The target is a response regulator transcription factor from Telluribacter, or possibly one domain of it: MSVILVYEDDLHLQELLIQVVRKEFTVCIGKNPQQMQEEVNEVGPALILLDNMMEADVAREVLADYRAETPSPIPVVLFTAHANGASIAEYIGADDYIAKPFQLLELRRKLRELAKKGQ

The starting design is a 70-residue minibinder: SGMVKKKVLKELKKILSEVKKKESVSKKEAAAIQVKLQALLRLVVKHGQVDDEILDEVEAIEIQVKKLVQ

Modelled complex:
Amino acid sequence: MSVILVYEDDLHLQELLIQVVRKEFTVCIGKNPQQMQEEVNEVGPALILLDNMMEADVAREVLADYRAETPSPIPVVLFTAHANGASIAEYIGADDYIAKPFQLLELRRKLRELAKKGQ
Amino acid sequence: SGMVKKKVLKELKKILSEVKKKESVSKKEAAAIQVKLQALLRLVVKHGQVDDEILDEVEAIEIQVKKLVQ
Repeated sequence: MSVILVYEDDLHLQELLIQVVRKEFTVCIGKNPQQMQEEVNEVGPALILLDNMMEADVAREVLADYRAETPSPIPVVLFTAHANGASIAEYIGADDYIAKPFQLLELRRKLRELAKKGQ
Repeated sequence: SGMVKKKVLKELKKILSEVKKKESVSKKEAAAIQVKLQALLRLVVKHGQVDDEILDEVEAIEIQVKKLVQ
């Protein structure tokens, strides 16, 4: 079963994500997005789900460093309530975004598609 | 206990029944239904009572709304 590495501080949202995807994915909760390469190496995820936990300029540097340090980077998906989610994802260099609030059907469909790209 | 789950499930079943009676749903109505679904999901998650029965009912509503949205 493919693993999703999730960077999310909201414990209730973590639990919701775990339950929504549990038939198809194992969720691993990331500890520190600034150590993304190390955590990806330990976990072996098919994709990364990154909440808006840090300033956009910081997130941009984190993703740039991750890609520079990782020969075969996996998809990074911004998970955001921000109205400008698409623009923020483009600015930070995320591969896609998922808006909050989300529909369960659309979340599952997008995660399936993105996890295949990371293979 | 599962009291919050039972109340939320009853409400979800009521929403599904009401949506199934409709011939169409506007985009504004669909958005309002989604906001209500998310509020109900937050409530069961807050009380540790989210499970497949709740999630299946939410999905059934989402499927029905998607068929009817104009």

The binder's second helix lies against the target's His12, Leu16 and the loop from Pro101 to Gln103. Its third helix covers target residues Gln19, Val20, Leu104 and Leu105, with charged partners at Arg22, Glu106 and Arg108. All structures and binding outcomes here are computed predictions, not measurements.

## K46I

Lys46, in the binder's second helix, only grazes the target's His12. Before K46I goes on the order sheet, is it predicted to hurt binding?

No, it is essentially neutral. Isoleucine rests more fully against His12, but the extra contact seems to count for little, and Lys46 stays.

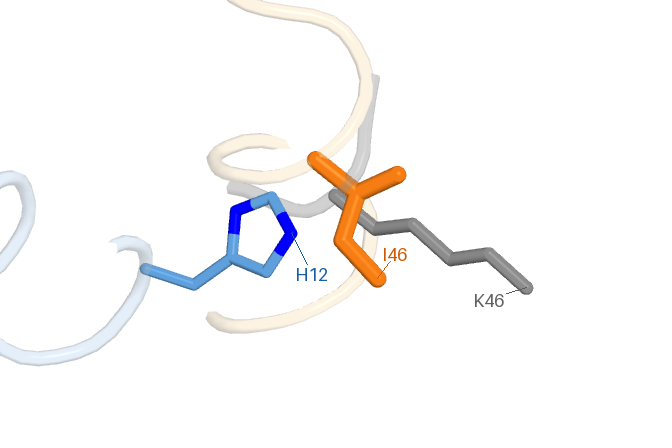
K46I beside His12, with the old side chain in gray, the new one in orange and the target in blue. Each close-up shows one of several predicted models, with close polar atoms joined by dashes; a bond that most other predictions lack is treated as absent in the text.

## K46T

Would K46T, at the same lysine that brushes the target's His12, be a predicted gain or loss?

Neither one. Threonine makes equally faint contact and is not adopted. With charged, hydrophobic and small polar side chains faring alike, this position appears permissive.

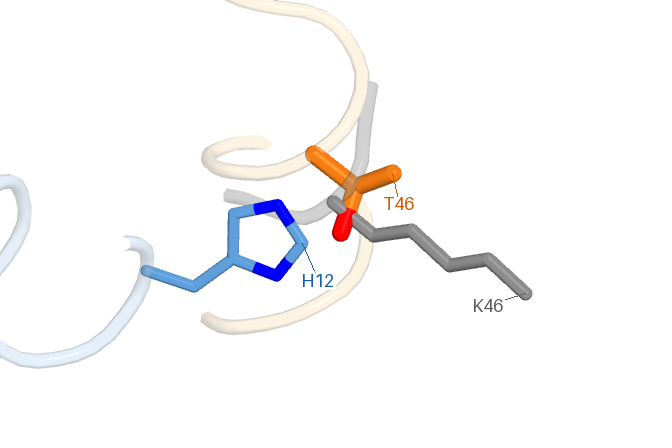
K46T beside the target's His12.

## I63M

Ile63, in the binder's third helix, leans on the target's Leu105. Is I63M expected to enhance or reduce affinity?

It is expected to do neither. Methionine meets the same leucine, so one hydrophobic side chain probably just stands in for another. Ile63 is kept.

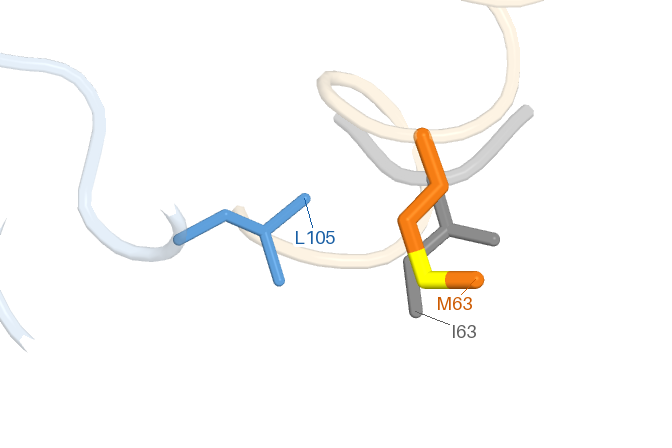
I63M next to the target's Leu105.

## E59L

Glu59, in the binder's third helix, touches the target's Leu105 and forms a salt bridge with its Arg108. Should E59L be avoided?

Not necessarily, since it is predicted to be neutral. Leucine gives up the salt bridge and contacts both Leu104 and Leu105, perhaps an even trade. The starting design remains the best design so far.

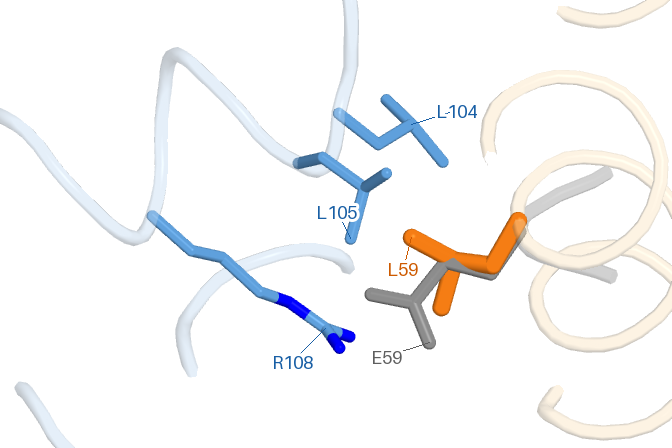
E59L with the target's Leu104, Leu105 and Arg108.

## Q34V

Gln34, in the binder's second helix, hydrogen-bonds to the backbone of the target's Phe102 and lies against Gln103. Does Q34V help, hurt or leave predicted binding alone?

It helps, and this mutant becomes the best design so far. Valine loses the hydrogen bond but nestles against Pro101 and Gln103. Along the same helix, the binder's Gln38 gains contact with the target's Phe102, Leu41 reaches Leu16, and Arg42 forms a salt bridge with Asp10. A compact nonpolar side chain may let the whole helix settle closer.

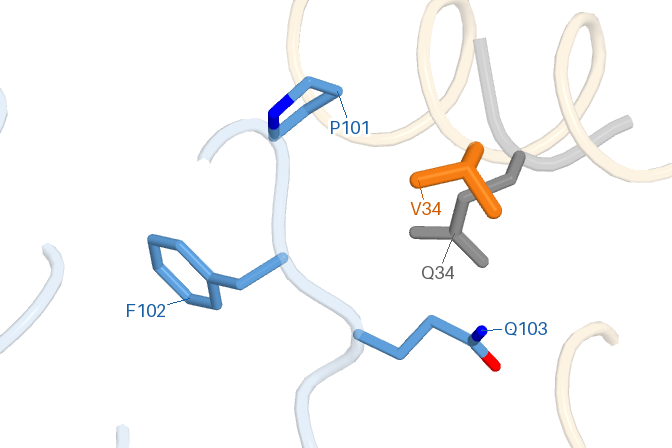
Q34V beside the target's Pro101, Phe102 and Gln103.

## V58I

Val58, in the binder's third helix, sits against the target's Leu104. What does V58I do to the modelled affinity?

It lowers it, so Val58 stays. Isoleucine still meets Leu104, and the binder's Glu62 even gains contact with the target's Leu105. The contacts do not explain the drop, though the space may be too tight for an extra carbon.

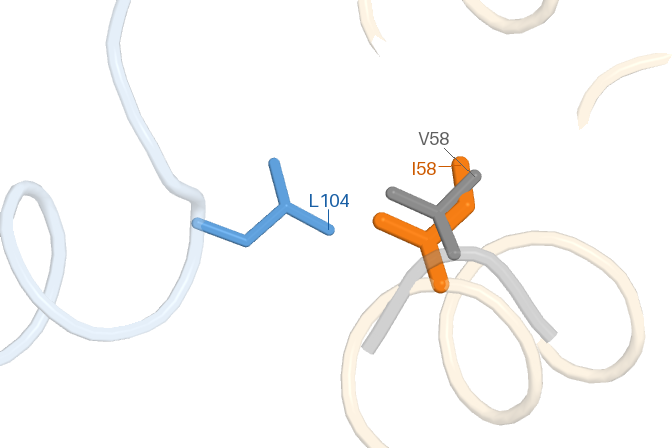
V58I against the target's Leu104.

## Q38E

Gln38, in the binder's second helix, rests on the target's Pro101 and Phe102 and hydrogen-bonds to the Phe102 backbone. Is Q38E predicted to hurt binding?

Yes, binding suffers, and the mutant is dropped. Glutamate keeps only the Pro101 contact. It has nearly the shape of glutamine but, when charged, cannot donate a hydrogen bond, which suggests that the target's backbone carbonyl needs a donor here.

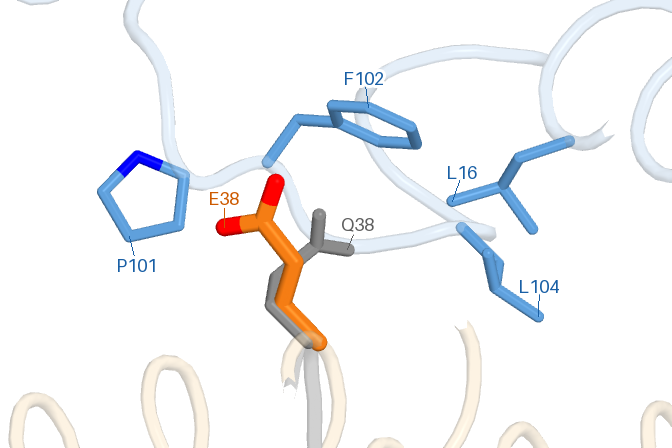
Q38E among the target's Leu16, Pro101, Phe102 and Leu104.

## Q38H

Would Q38H, replacing that same glutamine with its Pro101 contact and its hold on the target's Phe102, be a computed gain or loss?

Neither, and Gln38 remains. Histidine touches both residues and preserves the backbone hydrogen bond. A ring NH can apparently do the job of the glutamine amide.

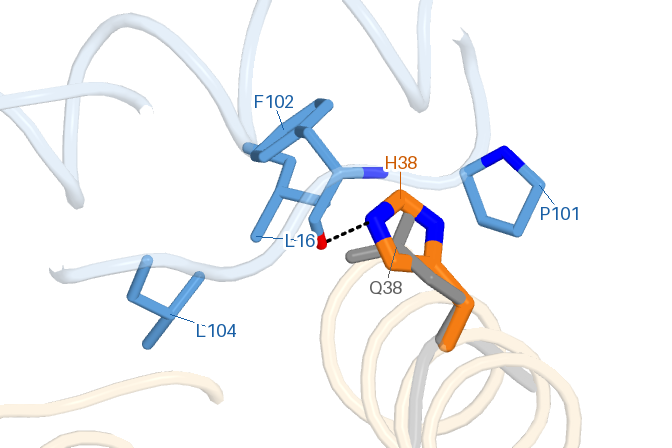
Q38H with the target's Leu16, Pro101, Phe102 and Leu104.

## E59Q

In the best design so far, Glu59 touches the target's Leu104 and Leu105 and pairs with Arg108. Is E59Q expected to strengthen or weaken binding?

It is expected to do neither, so Glu59 stays. Glutamine keeps Leu105, loses Leu104 and turns the salt bridge into a hydrogen bond. Together with E59L, this suggests that the negative charge is dispensable.

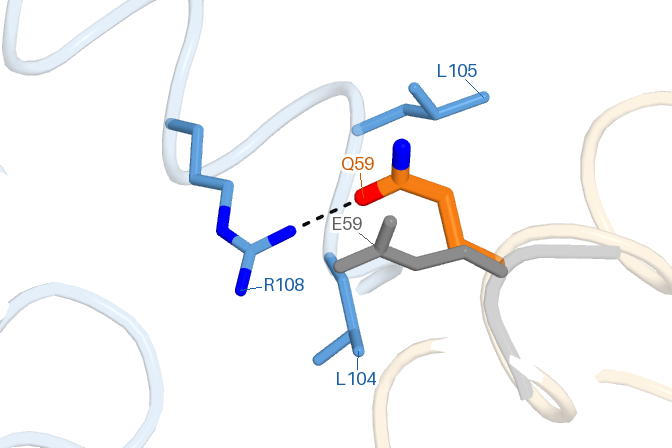
E59Q near the target's Leu104, Leu105 and Arg108.

## L41N

Leu41, in the binder's second helix, lies against the target's Leu16. Should L41N be avoided?

Yes, predicted binding drops sharply, and Leu41 is retained. The mutant cannot be placed on the target with confidence, so its contacts are unknown. Asparagine probably brings a polar amide into a hydrophobic patch, where it would shed water without finding good partners.

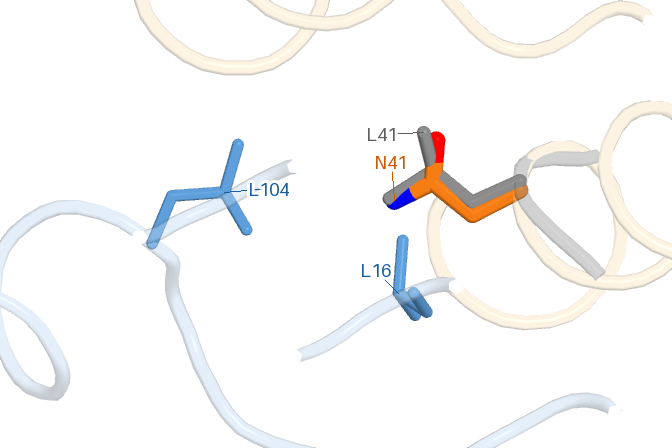
L41N near the target's Leu16 and Leu104.

## E62Y

Glu62, in the binder's third helix, lies along the target's Gln103 and Leu104 and hydrogen-bonds to the backbone of Leu104 and Leu105. How does E62Y rate in the prediction: helpful, harmful or neutral?

Very harmful, and it is discarded. No reliable binding arrangement emerges. A carboxylate is well suited to accepting hydrogen bonds from the exposed NH groups at the start of a helix, and Glu62 likely caps the target's helix in this way. A bulky tyrosine ring is unlikely to do the same.

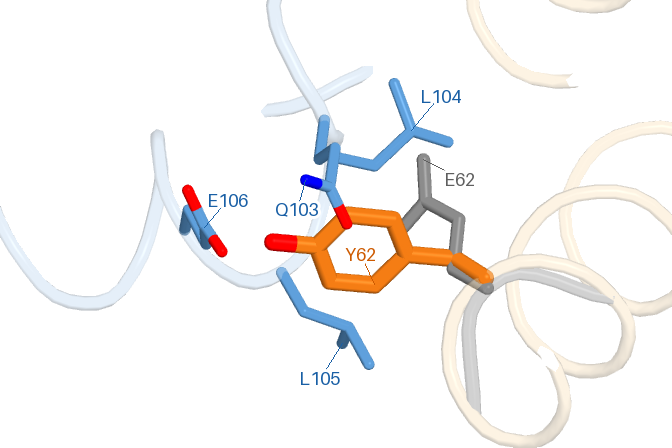
E62Y laid onto the earlier design's pose, with the target's Gln103, Leu104, Leu105 and Glu106.

## V45S

Val45, in the binder's second helix, contacts the target's His12, Glu15 and Leu16. What does V45S do to predicted affinity?

Nothing meaningful, and Val45 stays. Serine keeps Leu16 but loses the other two, while the binder's backbone at positions 45 and 50 gains hydrogen bonds to the target's Gln19. These may make up for the lost packing.

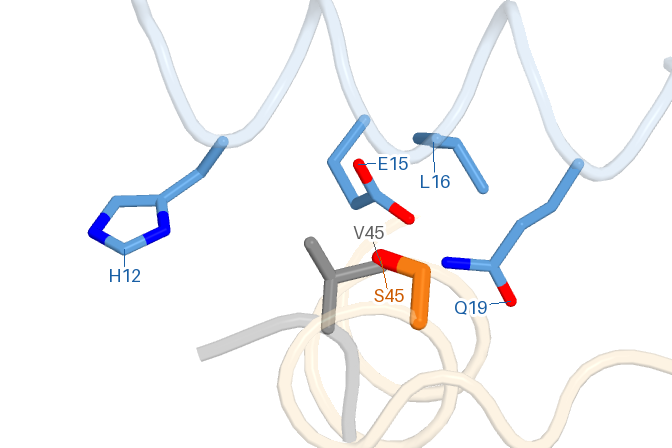
V45S with the target's His12, Glu15, Leu16 and Gln19.

## D52N

Asp52, in the binder's third helix, forms salt bridges with the target's Arg22 and Lys23. Before anyone orders D52N, is it expected to hurt binding?

Yes, binding is expected to weaken, so Asp52 is kept. Asparagine is left with a hydrogen bond to Arg22. Since the two side chains are almost the same size, the likely cause is the missing charge opposite this basic pair.

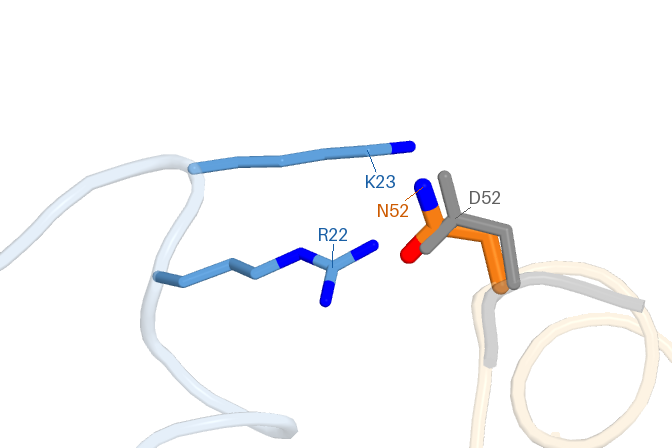
D52N facing the target's Arg22 and Lys23.

## Q38T

The binder's Gln38 still touches the target's Pro101 and Phe102 and bonds to the latter's backbone. Would Q38T be a predicted gain or loss?

A loss, and it is set aside. Like glutamate, threonine retains only Pro101. Its hydroxyl can donate a hydrogen bond, but the side chain is probably too short to deliver it.

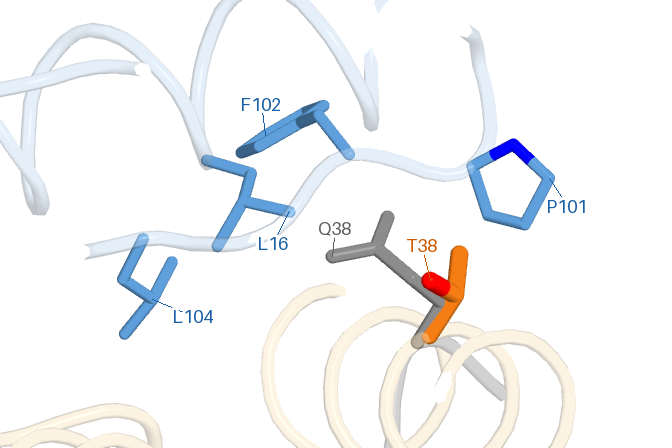
Q38T amid the target's Leu16, Pro101, Phe102 and Leu104.

## V34H

The binder's Val34 fits against the target's Pro101 and Gln103. Is V34H expected to enhance or reduce affinity?

It is expected to reduce it, and valine stays. Histidine touches and hydrogen-bonds to Gln103 but leaves Pro101. The binder's Gln38, Leu41 and Glu59 also lose their packing against the target's Phe102, Leu16 and Leu104, respectively. As with the original glutamine, a larger polar side chain seems to hold the surfaces apart despite its hydrogen bond.

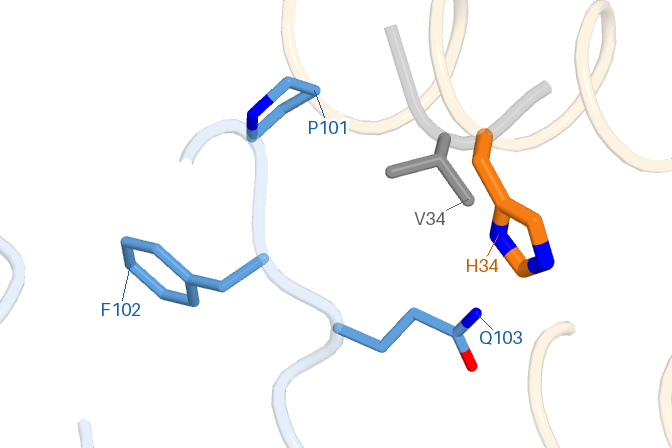
V34H beside the target's Pro101, Phe102 and Gln103.

## V50L

Val50, in the loop between the binder's second and third helices, touches the target's Gln19. Should V50L be avoided?

No, it boosts predicted binding, and this mutant, which also carries Q34V, becomes the best design so far. Leucine meets the same Gln19, while the binder's Leu55 loses contact with the target's Val20 and Leu104. The longer side chain may cover Gln19 better, but the contacts alone do not account for the gain.

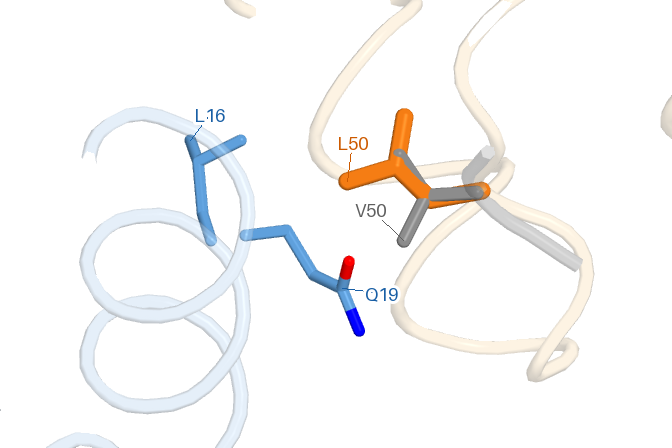
V50L near the target's Leu16 and Gln19.

## Q64A

Gln64, in the binder's third helix, has no lasting contact with the target. Does Q64A help, hurt or make no difference to modelled binding?

It makes no real difference and is not adopted. Alanine also stays clear of the target, and its tendency to form helices brings no evident benefit.

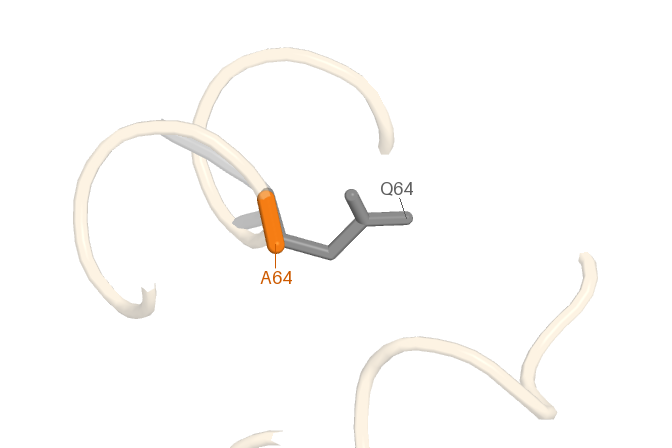
Q64A, with no target residue close enough to be drawn.

## Q38N

What does Q38N do to computed affinity, given that the binder's Gln38 rests on the target's Pro101 and Phe102 and bonds to the Phe102 backbone?

It leaves it about steady, and Gln38 is kept. Asparagine preserves the hydrogen bond and the Pro101 contact, although packing against Phe102 disappears, as does the contact between the binder's Glu59 and the target's Leu104. The hydrogen bond thus looks like the deciding feature: glutamine, histidine and asparagine make it, while glutamate and threonine do not.

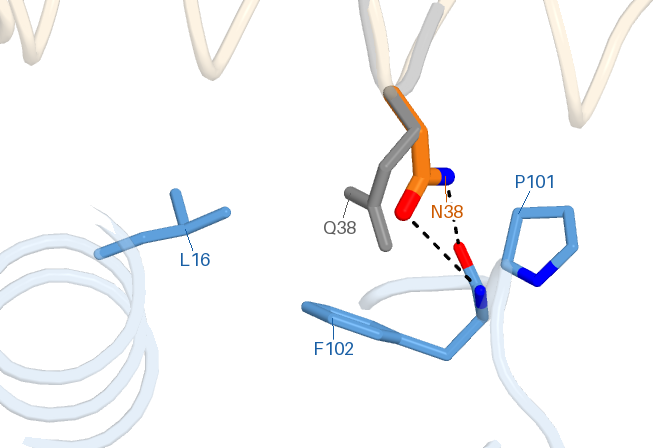
Q38N with the target's Leu16, Pro101 and Phe102.

## K6R

Lys6, in the binder's first helix, makes no consistent contact with the target. If K6R goes on the order sheet, is binding predicted to suffer?

No, it is essentially neutral, and Lys6 stays. Arginine keeps the charge and likewise lies away from the interface. The binder's Asp52 loses its salt bridge to the target's Lys23 but keeps Arg22, which may be the more important partner.

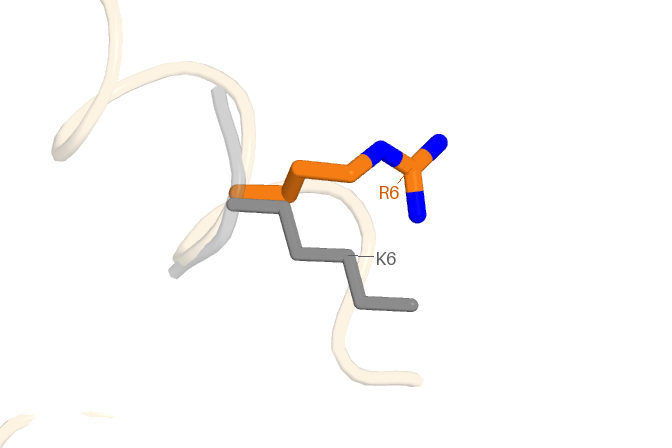
K6R, with no target residue near enough to be drawn.

## What the target wants

The best design overall carries Q34V and V50L: SGMVKKKVLKELKKILSEVKKKESVSKKEAAAIVVKLQALLRLVVKHGQLDDEILDEVEAIEIQVKKLVQ

It is predicted to bind far better than the starting design, and its interface is modelled with confidence.

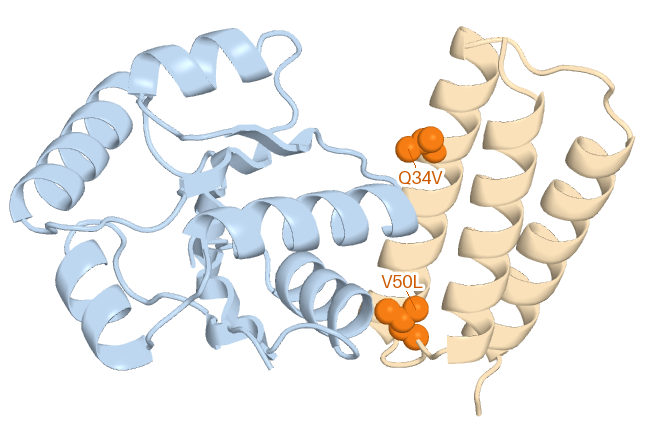
The whole final complex, with the target in pale blue, the binder in pale orange and the side chains that differ from the start as orange spheres.

The predictions favor a binder that keeps Leu41 against the target's Leu16 and Glu62 bonded to the backbone of the target's Leu104 and Leu105. Binder position 38 needs a donor that reaches the target's Phe102 backbone, whether glutamine, histidine or asparagine. Position 52 does better with a negative charge facing the target's Arg22 and Lys23.

At the other nonpolar contacts, the predictions favor particular sizes: a compact valine at binder position 34 beside the target's Pro101, valine at 58 against Leu104, and the longer leucine at 50 over Gln19. Binder positions 45, 46, 59 and 63 tolerate the replacements tried, as do 6 and 64 away from the interface.

The changes predicted to be most damaging are a polar amide at binder position 41 and an aromatic ring at 62. The predictions also argue against larger polar residues at 34, glutamate or threonine at 38, removing the charge at 52 and extra bulk at 58.